Side-chain substitutions in a minibinder directed at a Bacillota nucleotide kinase

Target sequence, from a Bacillota nucleotide kinase: MKVFLTGSKQIGKSTLIQKFIQENQVPYSGYITLPYFENGERIGFYLHSLISLERNDILFSHGKQVVKGVFDDFGVEILEHSNSGLLILDEIGFLERDERKYLDVLIKKIKEYPNVLGVCRKIDISYIEEIKHLPEVIVYDLDHCDFEEVKKSIEALWSMKK

Starting sequence of the 81-residue minibinder: MAELLKETDQLAEKIEKARKEAKKDPKKAREEAKKYFKEFLRLVREFRRIIAKNPIPPQEENEFYWEIKILGQQLYELLNQ

Predicted complex (target, then binder):
């Protein structure tokens, strides 16, 4: 199963993943990105490892600054150690665009690993377009597909996984 | 930890109620979201403090962070409508 969700901000992509994982007791690996808020403003993001490592949370943006190398170092570490369960990639976006080692490792991992559930930002960028056109990748755009119907489709794919 | 998880569930309910109210009174919903955001930050800090002293299974930790991702996005949406 290789599935990617896309759609408008706050359309429920992460909620769909959370509900699917919890209701089906799905073992997983990979990462999520988490917003960092201060005084009611989103001032950054950090990368959270879903697998236990020596470090599990690293800030990769703060204010208008991107912390260079976080994806090339920590992101690659997460991907290389994510070798069981469903690989979660929530969310592939714009800020990692200059992290070339990470992007190469990411695309290779998506090609070679059997079960992937990810989220791609709805933006026109080379690596997101490449992911969407990989063999066996199915993309659901929640702007155009019903939430519950997509969740049922993912559940069916998961039940037939090898 | 049980008290923290209960408070988090209560906060999630408050945020959902504010999201429904936003269609009728977006200014009121935004003011409530400012208060809820302070509660949110306190809960995240307290969670991190507790698990630093008493590590929990990674699956339980990840479930909390997934909730944090969802609540944070809902609050951001309310504050920026």
């Amino acid at each position: 199963m290789k599935v990617f969700l896309t759609g408008s901000k706050q359309i429920g992509k992460s909620t769909l993943i959370q509900k699917f994982i919890q209701e089906n007791q799905v073992p997983y690996s990979g990462y999520i990105t988490l917003p960092y808020f201060e005084n009611g403003e989103r001032i950054g993001f950090y990368l959270h490892s879903l697998i236990s490592l020596e470090r599990n949370d690293i800030l990769f943006s703060h204010g208008k600054q991107v912390v260079k190398g976080v994806f090339d170092d920590f992101g690659v570490e997460i991907l290389e150690h994510s070798n069981s369960g469903l690989l979660i990639l929530d969310e592939i976006g714009f800020l990692e665009r200059d992290e070339r080692k990470y992007l190469d490792v990411l695309i290779k991992k998506i090609k070679e690993y059997p079960n992937v559930l990810g989220v791609c930002r709805k933006i026109d960028i080379s690596y997101i377009e490449e992911i969407k056109h990989l063999p066996e990748v199915i993309v659901y755009d929640l702007d155009h597909c019903d939430f519950e119907e997509v969740k049922k489709s993912i559940e069916a794919l998961w039940s037939m996984k090898k | 930890m049980a008290e923290l998880l209960k408070e988090t569930d209560q906060l999630a309910e408050k945020i959902e109620k504010a999201r429904k109210e936003a269609k009728k009174d977006p200014k009121k919903a935004r003011e409530e979201a400012k208060k809820y955001f302070k509660e949110f930050l306190r809960l995240v800090r307290e969670f991190r403090r507790i698990i630093a002293k008493n590590p929990i299974p990674p699956q339980e930790e990840n479930e909390f962070y997934w909730e944090i991702k969802i609540l944070g996005q809902q609050l951001y949406e309310l504050l920026n409508q």

The site on the target comprised a helix bearing Ser14 to Ile21, loop residues including Gln10, Tyr28 and Leu50, and strands carrying Ile32 to Phe37, Arg42, Tyr46, His48, Asp57, Ile88 and Asp90. The binder met this mixed polar and nonpolar surface with its second and third helices. All structures were computed, and every statement about binding is a prediction drawn from those modelled interfaces rather than a measurement. Each variant was made by substitution in the best binder so far, the incumbent, and was compared with it.

1. Tyr65→Val, in the binder's third helix, left the modelled interaction about as strong as before. The tyrosine had rested against target Leu34 and His48, and the smaller valine kept both while reaching Ile32. Elsewhere, binder Glu61 approached the like charge of target Asp57, and binder Gln59 lost its packing against target Tyr28. The aromatic ring appeared dispensable, but the starting design remained the incumbent.

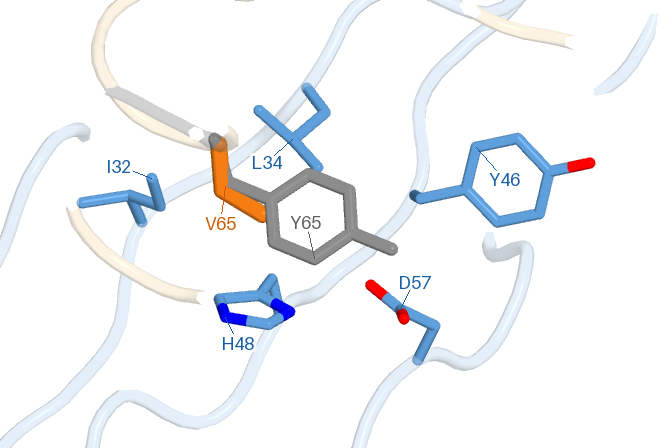
Tyr65→Val is shown with the old side chain in gray, the new one in orange, and target Ile32, Leu34, Tyr46, His48 and Asp57 in blue. These views use one predicted model apiece and draw its polar contacts as dashes; the text follows the consensus of the predictions, so the two can differ.

2. With Arg48→Lys, in the second helix, the design was about equally likely to bind, by the model. Arginine had formed a hydrogen bond with target Tyr46, which the shorter lysine only grazed. Packing also lapsed between binder Gln59 and target Tyr28, and between binder Tyr76 and target Phe37. These contacts seemed to contribute little, and the substitution was not kept.

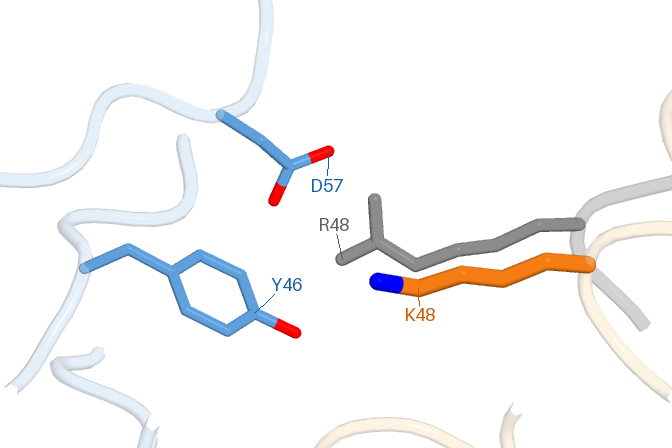
Arg48→Lys is shown beside target Tyr46 and Asp57.

3. Asn62→Tyr and Trp66→Leu, both in the third helix, made predicted binding far less likely and were discarded. Asparagine had hydrogen-bonded to target His48 and the backbone of Leu50, while tryptophan had lain among target Ile17, Gln18, Tyr28, Ile32, Leu50 and Ile88. The variant could not be placed reliably on the target. Crowding at position 62 or an underfilled pocket at position 66 could have been responsible, but the effects were not separated.

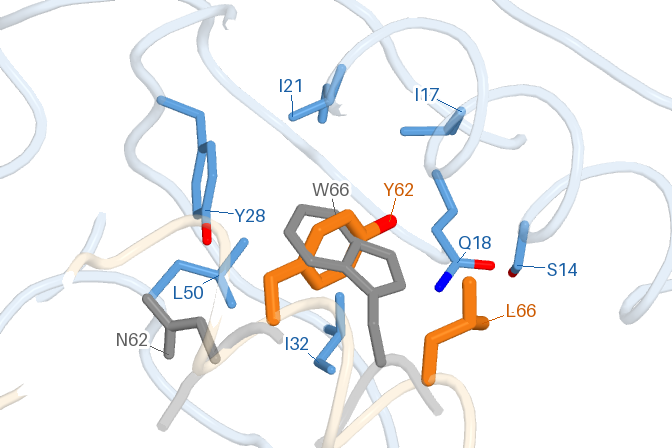
Trp66→Leu and Asn62→Tyr appear with target Ile17, Gln18, Ile21, Tyr28, Ile32 and Leu50.

4. Gln59→Phe together with Gln73→Ile, in the third helix, weakened the modelled interaction. Phenylalanine still lay against target Tyr28 but could not reproduce the glutamine's hydrogen bond. Isoleucine likewise exchanged a hydrogen bond to target Gln10 for packing against Gln10 and Ile11, and binder Glu67 lost its bond to target Gln18. The added nonpolar surface may have failed to repay these polar losses, though neither substitution could be blamed alone. The incumbent stood.

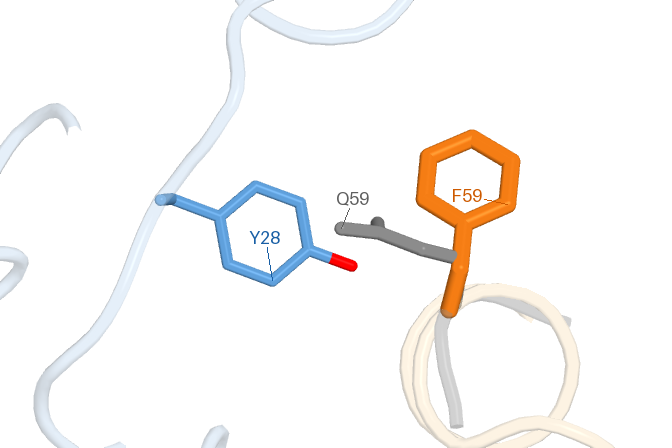
Gln59→Phe is drawn next to target Tyr28.

5. The variant carrying Tyr65→Met and Tyr76→Asp, in the third helix, was more likely to bind, by the model, and became the incumbent. Methionine kept the contact with target His48 but gave up Leu34. Aspartate only brushed target Arg42, whereas tyrosine had leaned on Arg42 and Phe37. Binder Ile68 and Lys69 now reached target Leu34 and Ile32, respectively, although binder Glu61 neared target Asp57 and binder Gln59 ceased packing against target Tyr28. Shedding bulky rings may have let the middle of the helix settle closer, but the gain belonged to the pair.

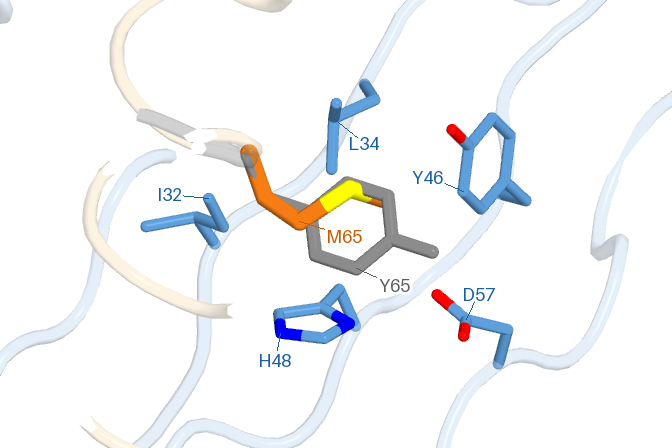
Tyr65→Met is shown among target Ile32, Leu34, Tyr46, His48 and Asp57.

6. Leu41→Phe and Arg48→Ala, in the second helix, made no appreciable difference to predicted binding and were not retained. Phenylalanine preserved the leucine's contact with target Phe37 and added Glu38. Alanine abandoned both the hydrogen bond to target Tyr46 and the salt bridge that arginine made with target Asp57 in this incumbent. Either these changes mattered little or they offset one another.

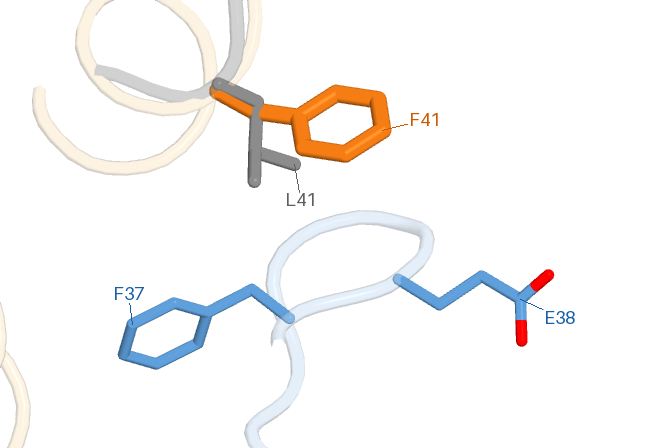
Leu41→Phe appears alongside target Phe37 and Glu38.

7. After Glu67→Ser, in the third helix, the modelled interaction was essentially unchanged. Glutamate had only skimmed target Gln18 in the incumbent, whereas serine formed a hydrogen bond with it. Such a bond competes with bonds to water, which might explain the lack of benefit. Glutamate was retained.

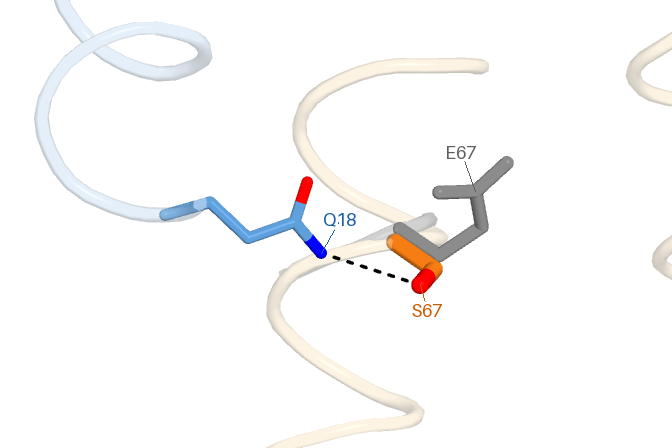
Glu67→Ser is shown with target Gln18.

8. Arg19→Lys, in the first helix, left the predicted likelihood of binding where it was. Neither side chain made a persistent contact with the target, and the positive charge was conserved, so the interface was presumably undisturbed. The incumbent stayed in place.

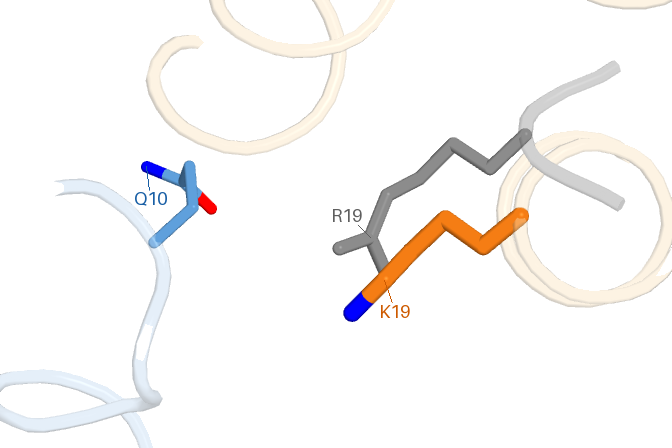
Arg19→Lys is drawn with target Gln10.

9. Combining Arg48→Tyr in the second helix with Asp76→Tyr in the third gave about the same computed binding, and neither was carried forward. Tyr48 kept the hydrogen bond to target Tyr46 without the salt bridge to Asp57. The restored Tyr76 packed against and hydrogen-bonded to target Arg42, which aspartate had scarcely reached. This hinted that the earlier gain did not depend on Asp76, although the accompanying substitution prevented a clean test.

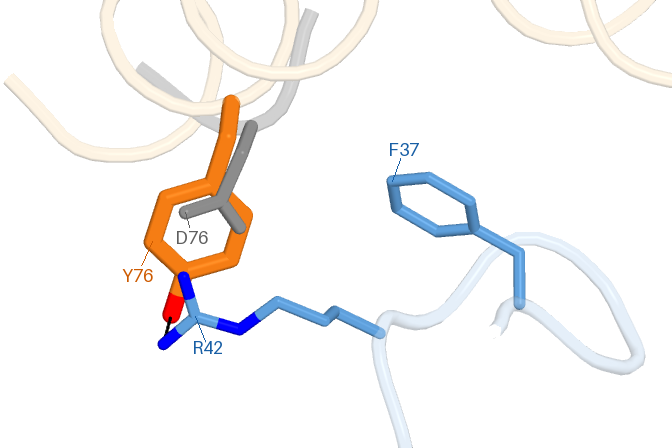
Asp76→Tyr is shown beside target Phe37 and Arg42.

10. Trp66→Thr and Glu67→Tyr, neighbours in the third helix, left the design much less likely to bind, by the model, and were rejected. Tryptophan had filled the largely hydrophobic target pocket that included Ile17, Ile21, Tyr28, Ile32, Leu50 and Ile88, while glutamate had made only marginal contact with target Gln18. No dependable arrangement of the complex emerged. Threonine is much too small to fill that space, making tryptophan loss the likelier cause, though it was never tested alone.

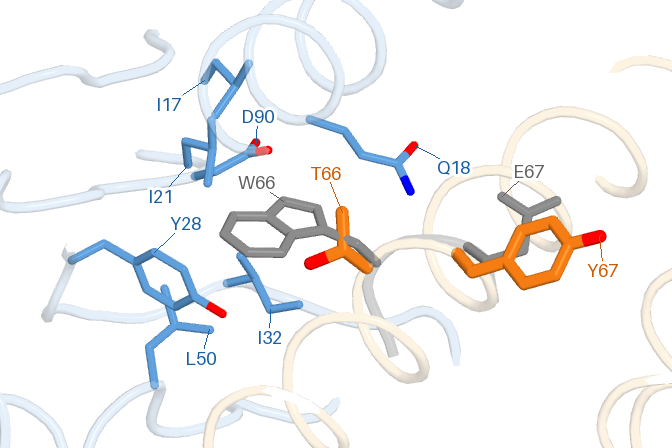
Trp66→Thr and Glu67→Tyr appear with target Ile17, Gln18, Ile21, Tyr28, Ile32, Leu50 and Asp90.

11. The substitution Ile70→Phe, in the third helix, gave a weaker modelled interaction and was dropped. Isoleucine had fitted against Ser14, Thr15 and Gln18 of the target helix, but the larger ring merely grazed Thr15 and Gln18. Binder Trp66 lost target Ile88, binder Ile68 lost target Leu34, and the salt bridge from binder Lys69 to target Asp90 disappeared. The pattern suggested that excess bulk had eased the surfaces apart.

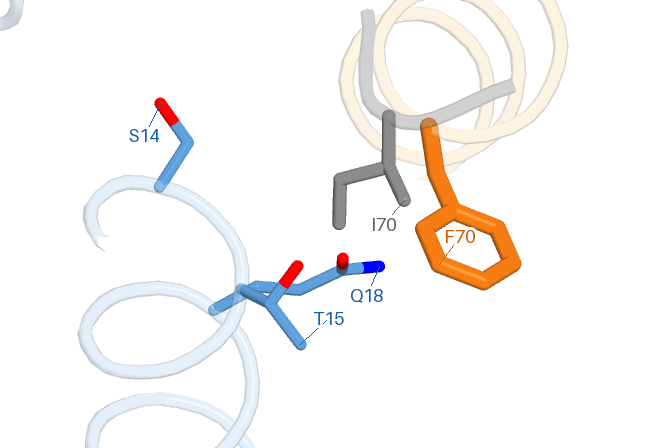
Ile70→Phe is shown with target Ser14, Thr15 and Gln18.

12. Ile70→Pro, at the same position, made binding far less likely in the model and was also dropped. In place of the isoleucine's fit against target Ser14, Thr15 and Gln18, there was no reliable bound structure to inspect. Proline lacks the backbone amide hydrogen used in helical hydrogen bonding, so it probably distorted the helix that presented most of the interface.

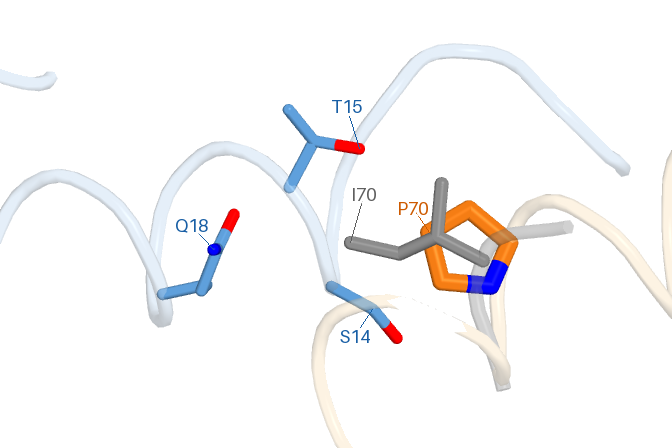
Ile70→Pro is drawn beside target Ser14, Thr15 and Gln18.

13. With Glu67→Ala and Glu77→Asp, in the third helix, predicted binding held steady. Alanine relinquished the glutamate's faint contact with target Gln18, and the shorter aspartate still lay against target Gln10 with the same charge. Little had changed at the interface, and the incumbent was kept.

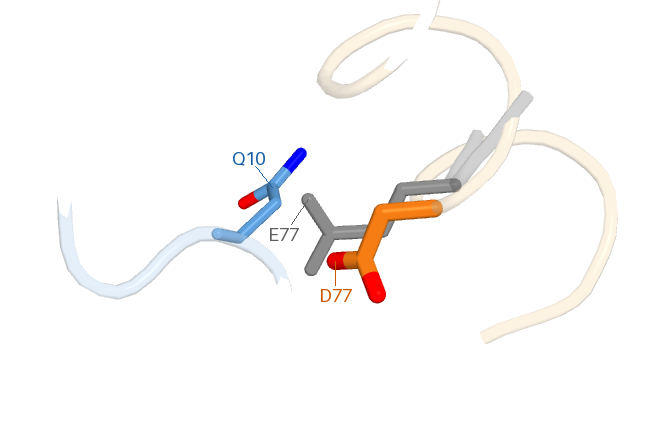
Glu77→Asp appears next to target Gln10.

14. Gln73→Glu, in the third helix, strengthened the modelled interaction and was carried forward. Glutamine had packed against target Gln10 and made a backbone hydrogen bond with it, whereas glutamate lay against target Pro35. The side chains are nearly identical in size, so the new charge or altered placement may have helped, but no salt bridge appeared to account for the gain.

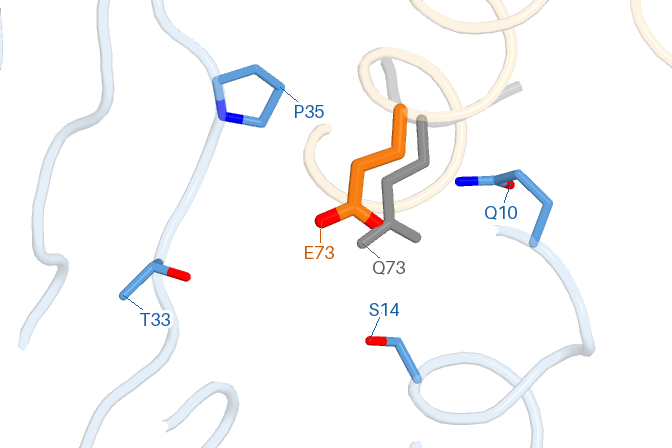
Gln73→Glu is shown among target Gln10, Ser14, Thr33 and Pro35.

15. Phe37→Leu, in the binder's second helix, made the design far more likely to bind, by the model, and this variant became the incumbent. Leucine touched the same target residues as its predecessor, Phe37 and Gly40. Binder Lys69 gained packing against target Asp90, while binder Asn62 lost a hydrogen bond to target Tyr28. A smaller aliphatic group may have seated more easily here, although the contacts did not explain so large an effect.

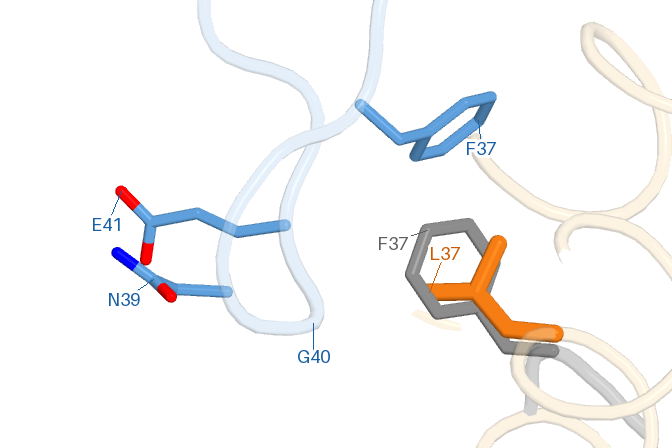
Binder Phe37→Leu is drawn with target Phe37, Asn39, Gly40 and Glu41.

16. Ile68→Val, in the third helix, had little effect on computed binding and was not adopted. Valine, shorter by one carbon, maintained the contact with target Leu34, although binder Met65 lost its own contact with that residue. Either branched hydrophobic side chain seemed adequate.

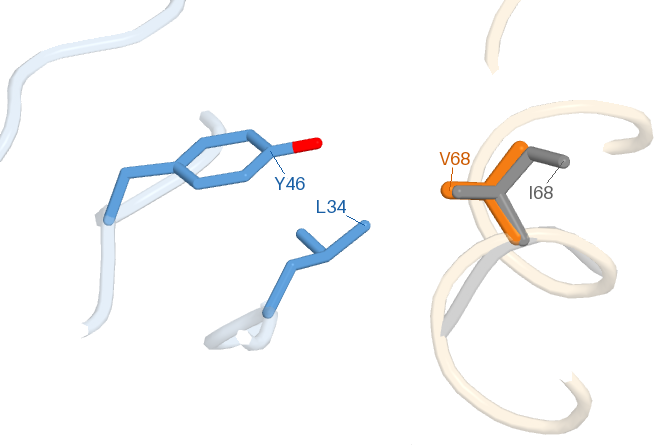
Ile68→Val appears with target Leu34 and Tyr46.

17. After Lys69→Ile, in the third helix, the modelled interaction became much weaker, so lysine was retained. Besides packing against the target, lysine had made a salt bridge to its Asp90 and a hydrogen bond to its Thr33 backbone. Isoleucine lay against target Ile32, Thr33 and Leu34 but could supply neither polar interaction. Binder Met65, Glu67 and Ile68 also lost their respective links to target Tyr46, Gln18 and Leu34. The charged amino group therefore appeared to anchor this stretch of helix.

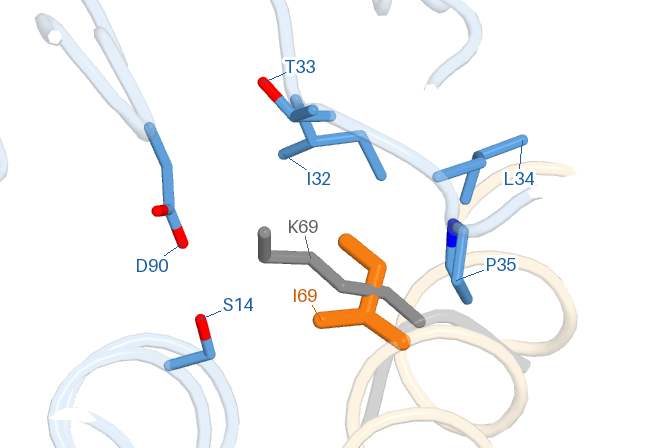
Lys69→Ile is shown among target Ser14, Ile32, Thr33, Leu34, Pro35 and Asp90.

18. Glu67→Ala, this time alone, made predicted binding less likely and was not kept. In this incumbent the glutamate hydrogen-bonded to target Gln18, whereas alanine made no lasting contact. Binder Met65 also lost target Leu34 and Tyr46, although binder Lys69 gained a hydrogen bond to target Thr33. The contrast with variant 13 suggested that the value of position 67 depended on its surroundings, since serine's bond to the same glutamine had earlier brought no gain.

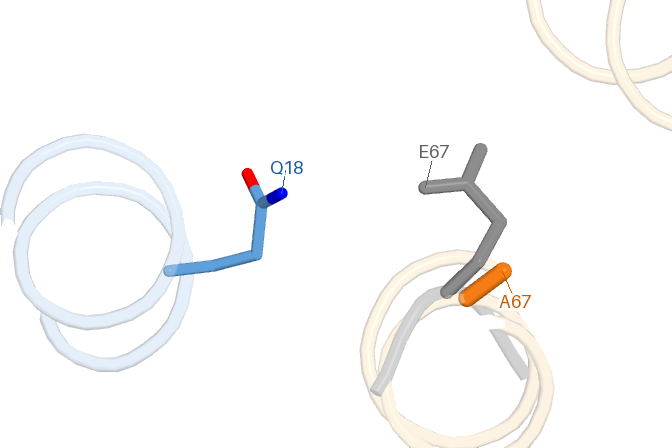
Glu67→Ala is drawn beside target Gln18.

The best design overall was variant 15, which carried Phe37→Leu, Tyr65→Met, Gln73→Glu and Tyr76→Asp. Its interface was modelled with confidence, and it was predicted to be far more likely to bind than the starting design.

Final sequence: MAELLKETDQLAEKIEKARKEAKKDPKKAREEAKKYLKEFLRLVREFRRIIAKNPIPPQEENEFMWEIKILGEQLDELLNQ

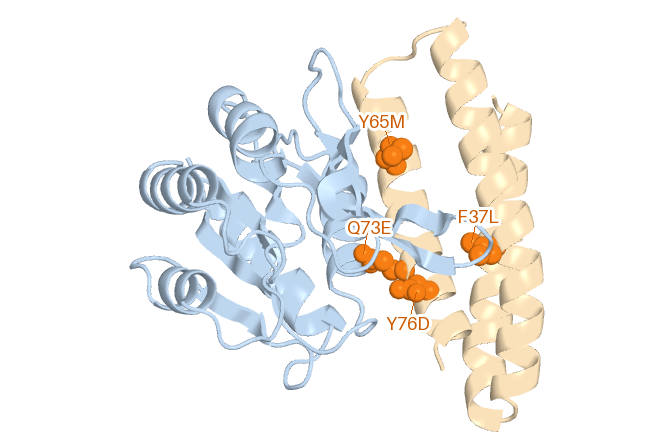
The whole final complex is shown with the target in pale blue, the binder in pale orange, and the side chains that differ from the start as orange spheres.

Taken together, the predictions favored an interface centred on the binder's third helix. It called for lysine at position 69 to meet target Asp90 and the Thr33 backbone, and a compact hydrophobic residue, isoleucine, at position 70 against the target helix. On the evidence of paired substitutions only, it also favored a large aromatic Trp66 in the hydrophobic pocket and a small polar Asn62 beside target His48 and Leu50.

Around this core, the model preferred leucine to phenylalanine at binder position 37, glutamate to glutamine at 73, and Met65 with Asp76 to the original tyrosines. Glu67 was worth keeping where it bonded to target Gln18, while binder positions 19, 41, 48, 68 and 77 tolerated the substitutions tried. The changes to avoid were removing the charge at position 69, placing a bulky ring or proline at 70, shrinking Trp66 while adding a tyrosine nearby, and making positions 59 and 73 nonpolar together.